Substitutions in a nanobody modelled against a Corynebacterium DUF3558 protein

A methionine on a strand, in the company of several phenylalanines, marked the site that this nanobody covered on a DUF3558 domain-containing protein from Corynebacterium. All structures and binding effects described here, however plausible, were computed and not measured.

Target sequence: MRTYTLAPLLAATLLAGCSSTTLIDAPSAPTNAPPSDASGQKAFVFESGTVPIGDFDPFALAPEDYFDPCNDITEDEFRRAGFTGEIKRSTDGEIDSPHGNSFCMFSEPGTFQSKGIANSDGNRSQAEQTRVMVDGIESNILPEIYVYRQEMPLVTTHPCIAQVDTMRGAIGTFFFSLDESYSFDDYCQIAVDLLEQLYLSGAHS

Starting nanobody: QVQLQESGGGLVQAGGSLRLSCAASGNSSALYFVGWYRQAPGKEREFVAAIIFHDSTKYADSVKGRFTISRDNAKNTVYLQMNSLKPEDTAVYYCASLLLGYWGQGTQVTVSS

Predicted starting complex, target first:
Amino acid sequence: MRTYTLAPLLAATLLAGCSSTTLIDAPSAPTNAPPSDASGQKAFVFESGTVPIGDFDPFALAPEDYFDPCNDITEDEFRRAGFTGEIKRSTDGEIDSPHGNSFCMFSEPGTFQSKGIANSDGNRSQAEQTRVMVDGIESNILPEIYVYRQEMPLVTTHPCIAQVDTMRGAIGTFFFSLDESYSFDDYCQIAVDLLEQLYLSGAHS
Amino acid sequence: QVQLQESGGGLVQAGGSLRLSCAASGNSSALYFVGWYRQAPGKEREFVAAIIFHDSTKYADSVKGRFTISRDNAKNTVYLQMNSLKPEDTAVYYCASLLLGYWGQGTQVTVSS
């Protein structure tokens, strides 16, 4: 079942009467650049503002400076990225998080699946020291993504976290399902896909 | 730091009932994805039931129709109601925060014939 479908180029747009060589000109139209901030640094670009991708020091970044994905990403931006179903946001009572907790989950009613997103004060270096890193899951679109799992050695159903560091703290996504047809690698790939799609949403115009 | 505390285990005759509780202290999101697992002597820990934040539930085939998982958000507690208990239900029962990766210490359930 190998189908390679070459996208047909529109070669049939000949203008009558003038020039038979007016095939579609060279692609001088601007290609979409990777989403970036005003300085050209890679960034998530949301209606609420930009979130530049880069290192942060969790001991220096003030709690109020952390990105708040669950309130600053619109529902439309979430849906375009593949977060569908009903949303449940963390609310009051999460205040003892040092970075101001922003955590929300999406689930279709009647399923045993959830897609989630949170901010984090744990950067890549801390994750490498405290988590089980997952190798072999990579993103060409956003190579800064790193992937890790929770340490639950006797449980076969646990979250896989795809995460990226930003100047406003880390952003992590996950997929979780009790459906036994999903592998752990599926969890990880779906988590990466969600984060990639949030990043790519800034390419819309 | 999240802590999970199971309670409600004990000795019961076959056909009887028990209700297990899993209470979380601290972060309420600890109970958004909760699984109950059990481990009988000499066996691997196995899945029993789970509940997610939408109150959607899943059960192992061996307990379906006999066990009911539920949540009380006001008490930050998840329950496992176990009815029609059988000797093969004898195990240590653990709750787990599946999102945060924390386990409770477990509570013993013993079903005598």

Residues were numbered sequentially along each chain, without an antibody numbering scheme. Substitutions were always in the nanobody, and the residues they contacted were the target's. Each mutant was built on and compared with the baseline, the best design up to that point.

Y32→M replaced a CDR1 tyrosine that lay against K88, F103 and M105. In the prediction it seemed to matter little for binding. Methionine kept those contacts and reached S90, while nanobody L99 gained F176. A flexible nonpolar chain could apparently stand in for the ring.

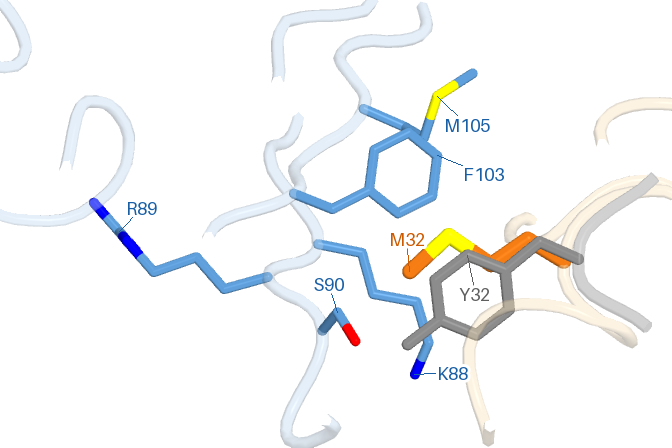
Y32→M near target K88, S90, F103 and M105, with the old side chain gray, the new one orange and target residues blue. In every panel, a dashed line is a polar contact in that particular model; only those that persist from model to model count as bonds in the text.

F33→M/A50→K changed a CDR1 phenylalanine touching M105, S114, F174 and F176, and a CDR2 alanine touching L178. The pair made the nanobody a poorer predicted binder. No reliable complex emerged. A charge beside the nonpolar L178 may have been costly, but the two effects could not be separated.

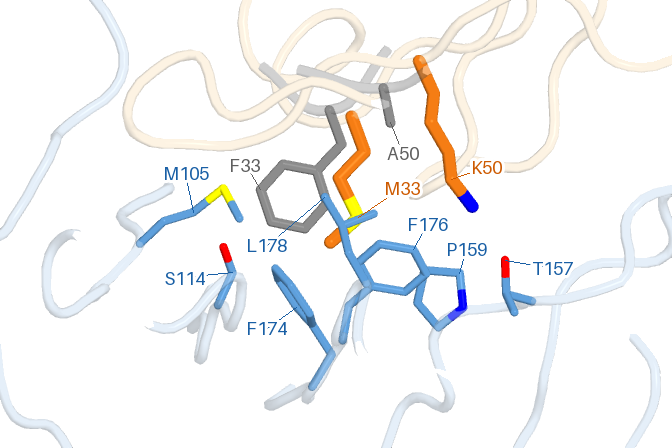
F33→M/A50→K with target M105, F174, F176 and L178.

Y32→K put a lysine where tyrosine had met K88, F103 and M105. This was a downgrade to computed binding, and the nanobody could not be placed with confidence. Since methionine had been tolerated, the likely problem was a positive charge beside K88 and the hydrophobic strand residues.

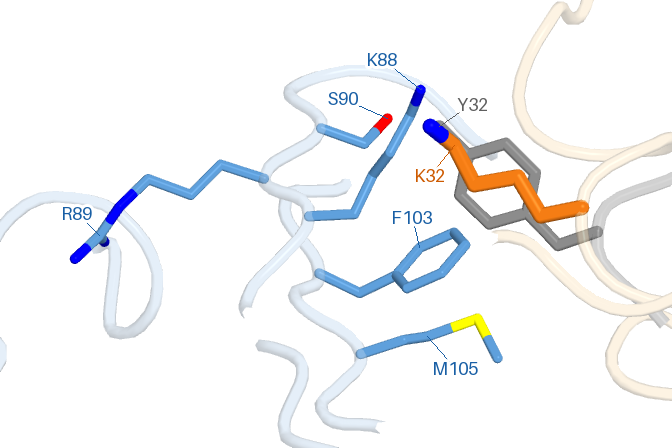
Y32→K with target K88, F103 and M105.

H54→F removed a CDR2 histidine that hydrogen-bonded to E86 and touched S107. Relative to the baseline, it did essentially nothing to predicted binding. Phenylalanine rested on E86, I87, K88 and S107, perhaps making up in surface contact for the lost bond.

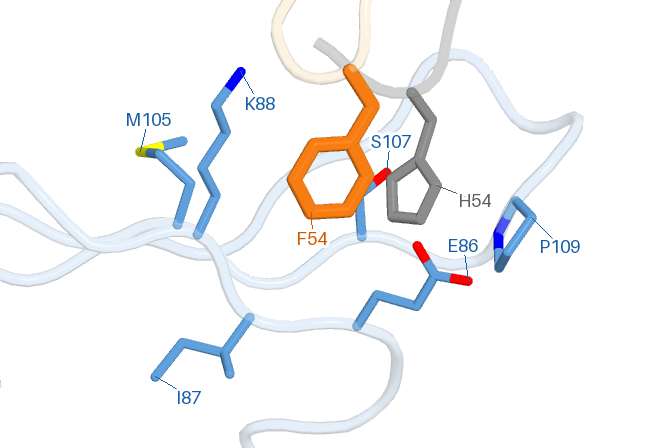
H54→F with target E86, I87, K88 and S107.

S56→R lengthened a CDR2 residue that only grazed G110, T111 and F112. The model suggested little effect on recognition of the target. Arginine hydrogen-bonded to the backbone of E108 and T111 and lay against F112. These gains may have been offset, as nanobody H54 left S107 and nanobody R71 came near the like-charged K88.

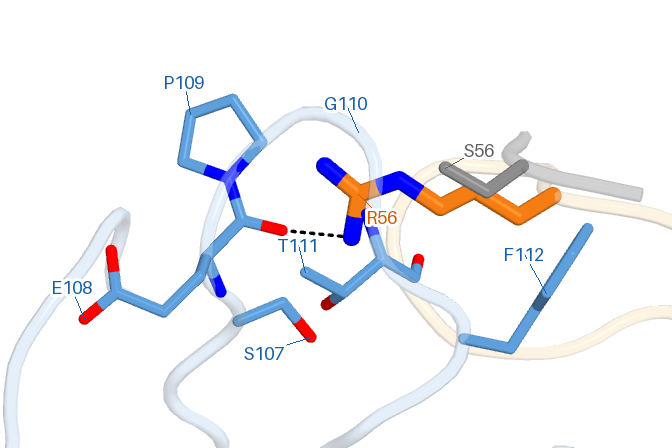
S56→R with target E108, G110, T111 and F112.

S97→R altered a CDR3 serine in marginal contact with M152. It appeared to impair modelled binding, and the pose became uncertain. The large, charged side chain may not have fitted at the base of CDR3.

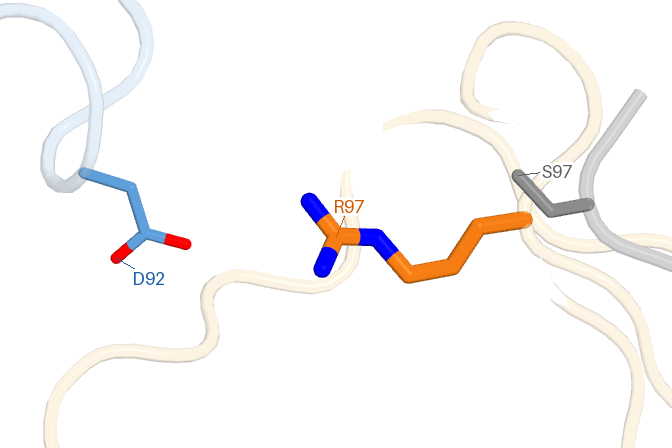
S97→R with target D92.

L98→R exchanged a CDR3 leucine that rested on M152 and F176. It seemed to hurt predicted binding, leaving no dependable pose. Those nonpolar partners probably offered nothing to compensate for burying a charge.

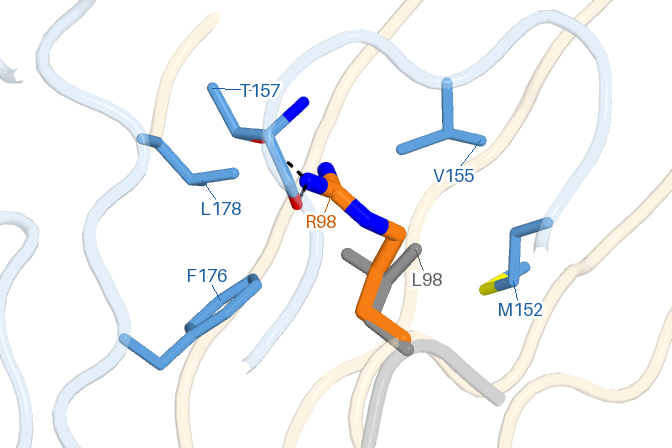
L98→R with target M152, V155 and F176.

L100→F enlarged a CDR3 leucine that merely brushed Q150. The mutant was expected to bind much as the baseline did. F100 hydrogen-bonded to Q150 through its main chain, and nanobody Y32 bonded to the backbone of R89 and S90, while nanobody W103 lost M152. The ring itself seemed to add little.

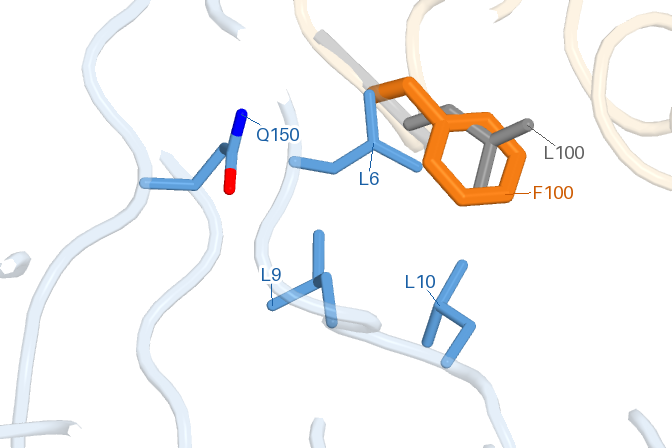
L100→F with target Q150, L6, L9 and L10.

S97→Y placed an aromatic ring at the serine that skimmed M152. The calculation marked it as a downgrade to binding, with no well-defined complex. Arginine and tyrosine differ in charge but are both large, so bulk was the likelier cause at this position.

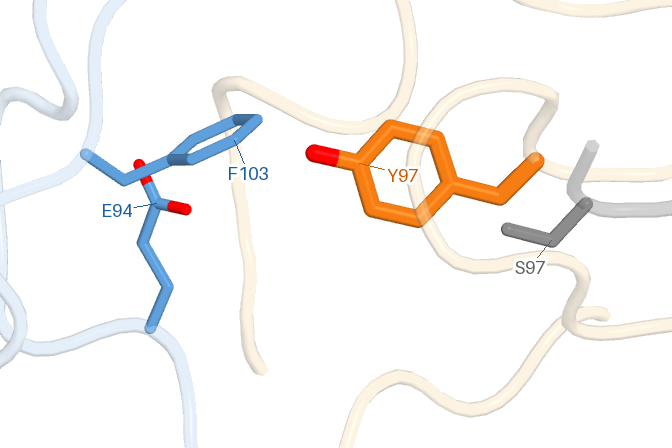
S97→Y with target E94 and F103.

F33→V shrank the CDR1 residue that contacted M105, S114, F174 and F176. It improved predicted binding and was carried into the baseline. Valine retained M105 and F176, and nanobody Y32 hydrogen-bonded to the backbone of R89 and S90. A compact side chain may have let CDR1 settle better, although the same Y32 bonds had accompanied L100→F without a net gain.

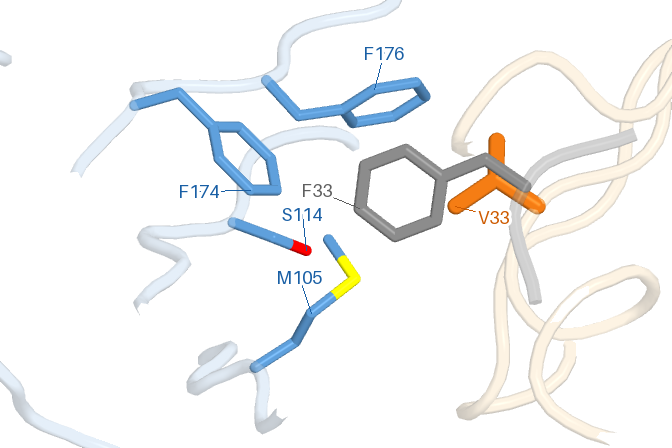
F33→V with target M105, S114, F174 and F176.

A96→R/L99→I changed two CDR3 residues. A96 scarcely reached M152, whereas L99 lay on F103, M105 and F174 and bonded through its main chain to Q150 and H158. The model suggested that the pair severely hindered recognition, and it gave no trustworthy pose. Arginine may have crowded the loop base, or isoleucine's branching may have spoiled the fit; neither was tried alone.

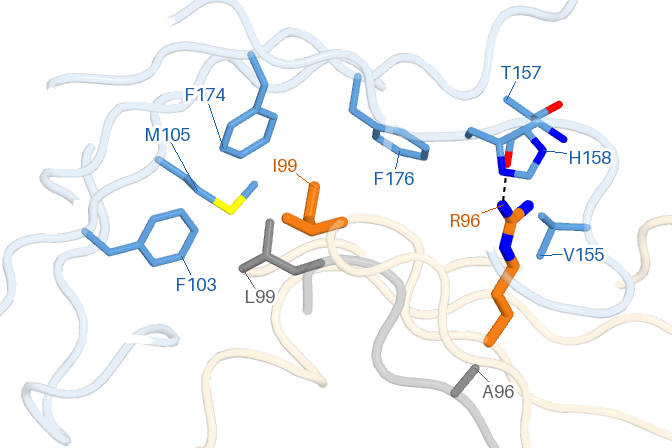
A96→R/L99→I with target F103, M105, H158 and F174.

F53→H replaced a CDR2 ring lying across I87, K88, M105 and S107. It appeared to weaken computed binding. Histidine gave up I87 but touched F106 and hydrogen-bonded to S107. The new bond presumably did not repay the loss of a larger, more hydrophobic ring beside M105.

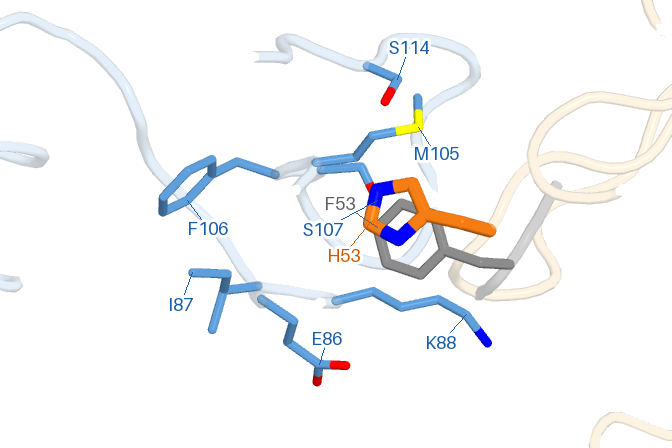
F53→H with target I87, K88, M105, F106 and S107.

S28→D introduced an acid at a CDR1 serine that had no persistent target contact in this baseline. It seemed not to matter for predicted binding and was not retained. Aspartate hydrogen-bonded to S90 and T91, including the T91 backbone. Such bonds may do little more than replace those made with water.

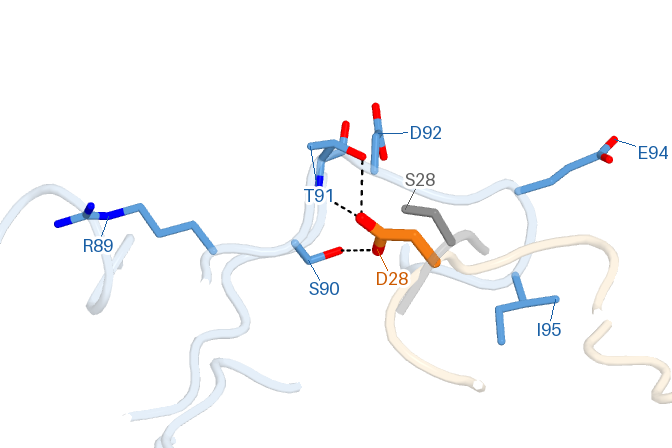
S28→D with target S90, T91 and D92.

S28→D/H54→N changed the same unengaged serine along with the histidine that bonded to E86 and touched S107. The pair made the nanobody bind better in the model, and both entered the baseline. D28 again bonded to S90 and T91 and added a main-chain bond to D92, despite their like charges. N54 bonded to the E108 backbone, while nanobody V33 lost M105 and nanobody Y37 lost V155. Because S28→D alone had been neutral, H54→N probably contributed, perhaps because a short amide suited the loop backbone. Whether it needed D28 was not tested.

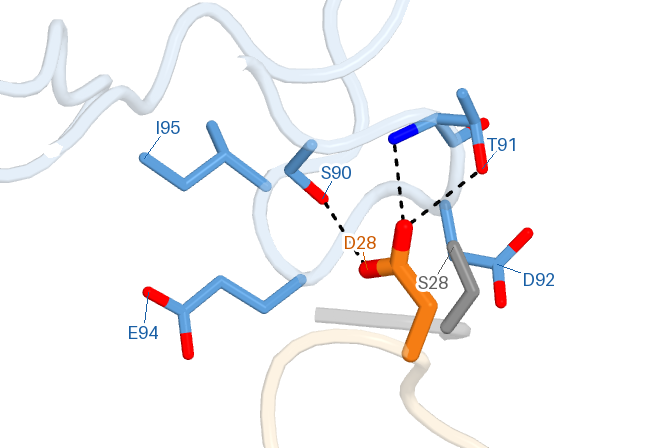
The S28→D substitution with target S90, T91 and D92.

I52→M altered a CDR2 isoleucine that rested on F112. It was a neutral substitution for predicted binding. Methionine also reached Q113, F176 and L178. Elsewhere on the nanobody, N54 bonded to the T111 backbone and L98 gained V155, but Y32 left M105 and S56 left G110. The gains and losses may have cancelled.

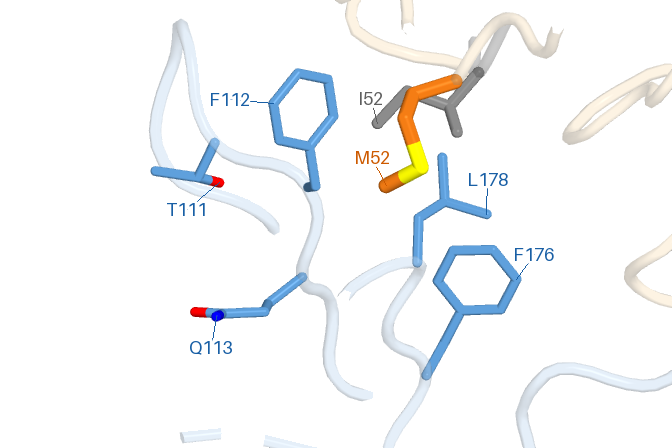
I52→M with target F112, Q113, F176 and L178, the old nanobody overlaid on the new pose.

L100→F was applied to the current baseline, in which the leucine lightly touched M152. It left computed binding about the same. F100 lay on F103 and made a main-chain bond to Q150, and nanobody L99 gained F176, while nanobody D28 and S56 eased away from D92 and G110, respectively. The position seemed to accept either hydrophobic residue.

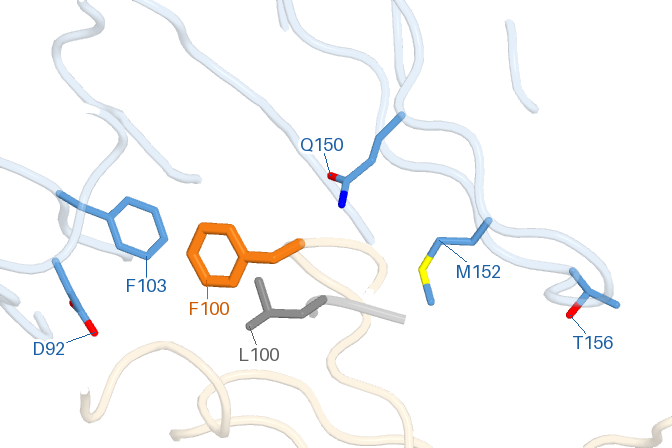
L100→F with target F103, Q150 and M152.

S56→F replaced a serine that now hydrogen-bonded to the G110 backbone and touched G110 and F112. The model suggested that it hindered recognition. Phenylalanine kept the surface contacts without the bond, and nanobody N54 lost its bond to E108, although nanobody V33 regained M105. As arginine had been tolerated earlier, this loop probably preferred a hydrogen-bonding partner, and size alone was an unlikely cause.

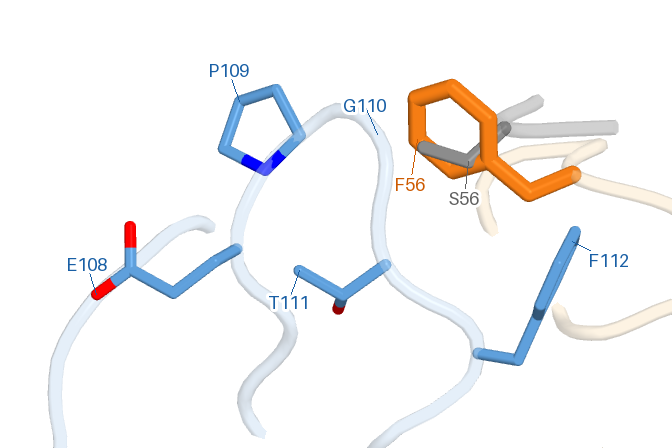
S56→F with target E108, G110 and F112.

I52→Y put a tyrosine in place of the isoleucine on F112. It appeared to improve modelled binding and was kept. Y52 lay against F112 and L178 and hydrogen-bonded to the F112 backbone. Nanobody V33 and Y37 recovered M105 and V155, respectively, and nanobody F53 reached E86, while N54 lost its E108 bond and S56 packed less closely on G110. Since methionine had added contacts without benefit, the combination of a ring and a hydrogen bond was the likely advantage.

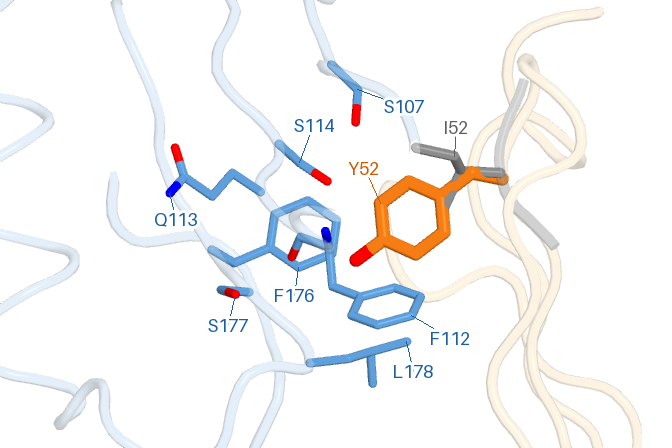
I52→Y with target F112, Q113, F176 and L178.

The best design overall carried S28→D/F33→V/I52→Y/H54→N. It had a confidently modelled interface and was predicted to bind far better than the starting nanobody.

Final nanobody: QVQLQESGGGLVQAGGSLRLSCAASGNDSALYVVGWYRQAPGKEREFVAAIYFNDSTKYADSVKGRFTISRDNAKNTVYLQMNSLKPEDTAVYYCASLLLGYWGQGTQVTVSS

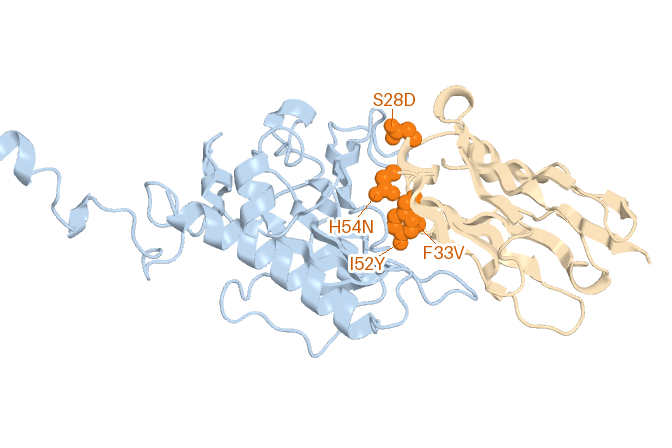
The final complex, with the target pale blue, the nanobody pale orange and the side chains that differ from the start as orange spheres.

The predictions favored a nonpolar centre with hydrogen bonds around it. Nanobody Y32, V33, F53, L98 and L99 covered the target surface formed by F103, M105, M152, F174 and F176, and framework Y37, R45 and W103 met the target's M152–V155 loop. On the nanobody, position 32 accepted tyrosine or methionine, 33 did better with compact valine than with phenylalanine, and 53 preferred phenylalanine to histidine. Position 52 favored tyrosine, which could both cover target F112 and bond to its backbone. At the polar edges, the model favored D28 together with N54, the former bonding to target S90 and T91 and the latter finally to the S107 backbone, and a hydrogen-bonding residue at 56. It disfavored positive charge at nanobody positions 32 and 98, bulk at 97, phenylalanine at 56, and the pairs F33→M/A50→K and A96→R/L99→I.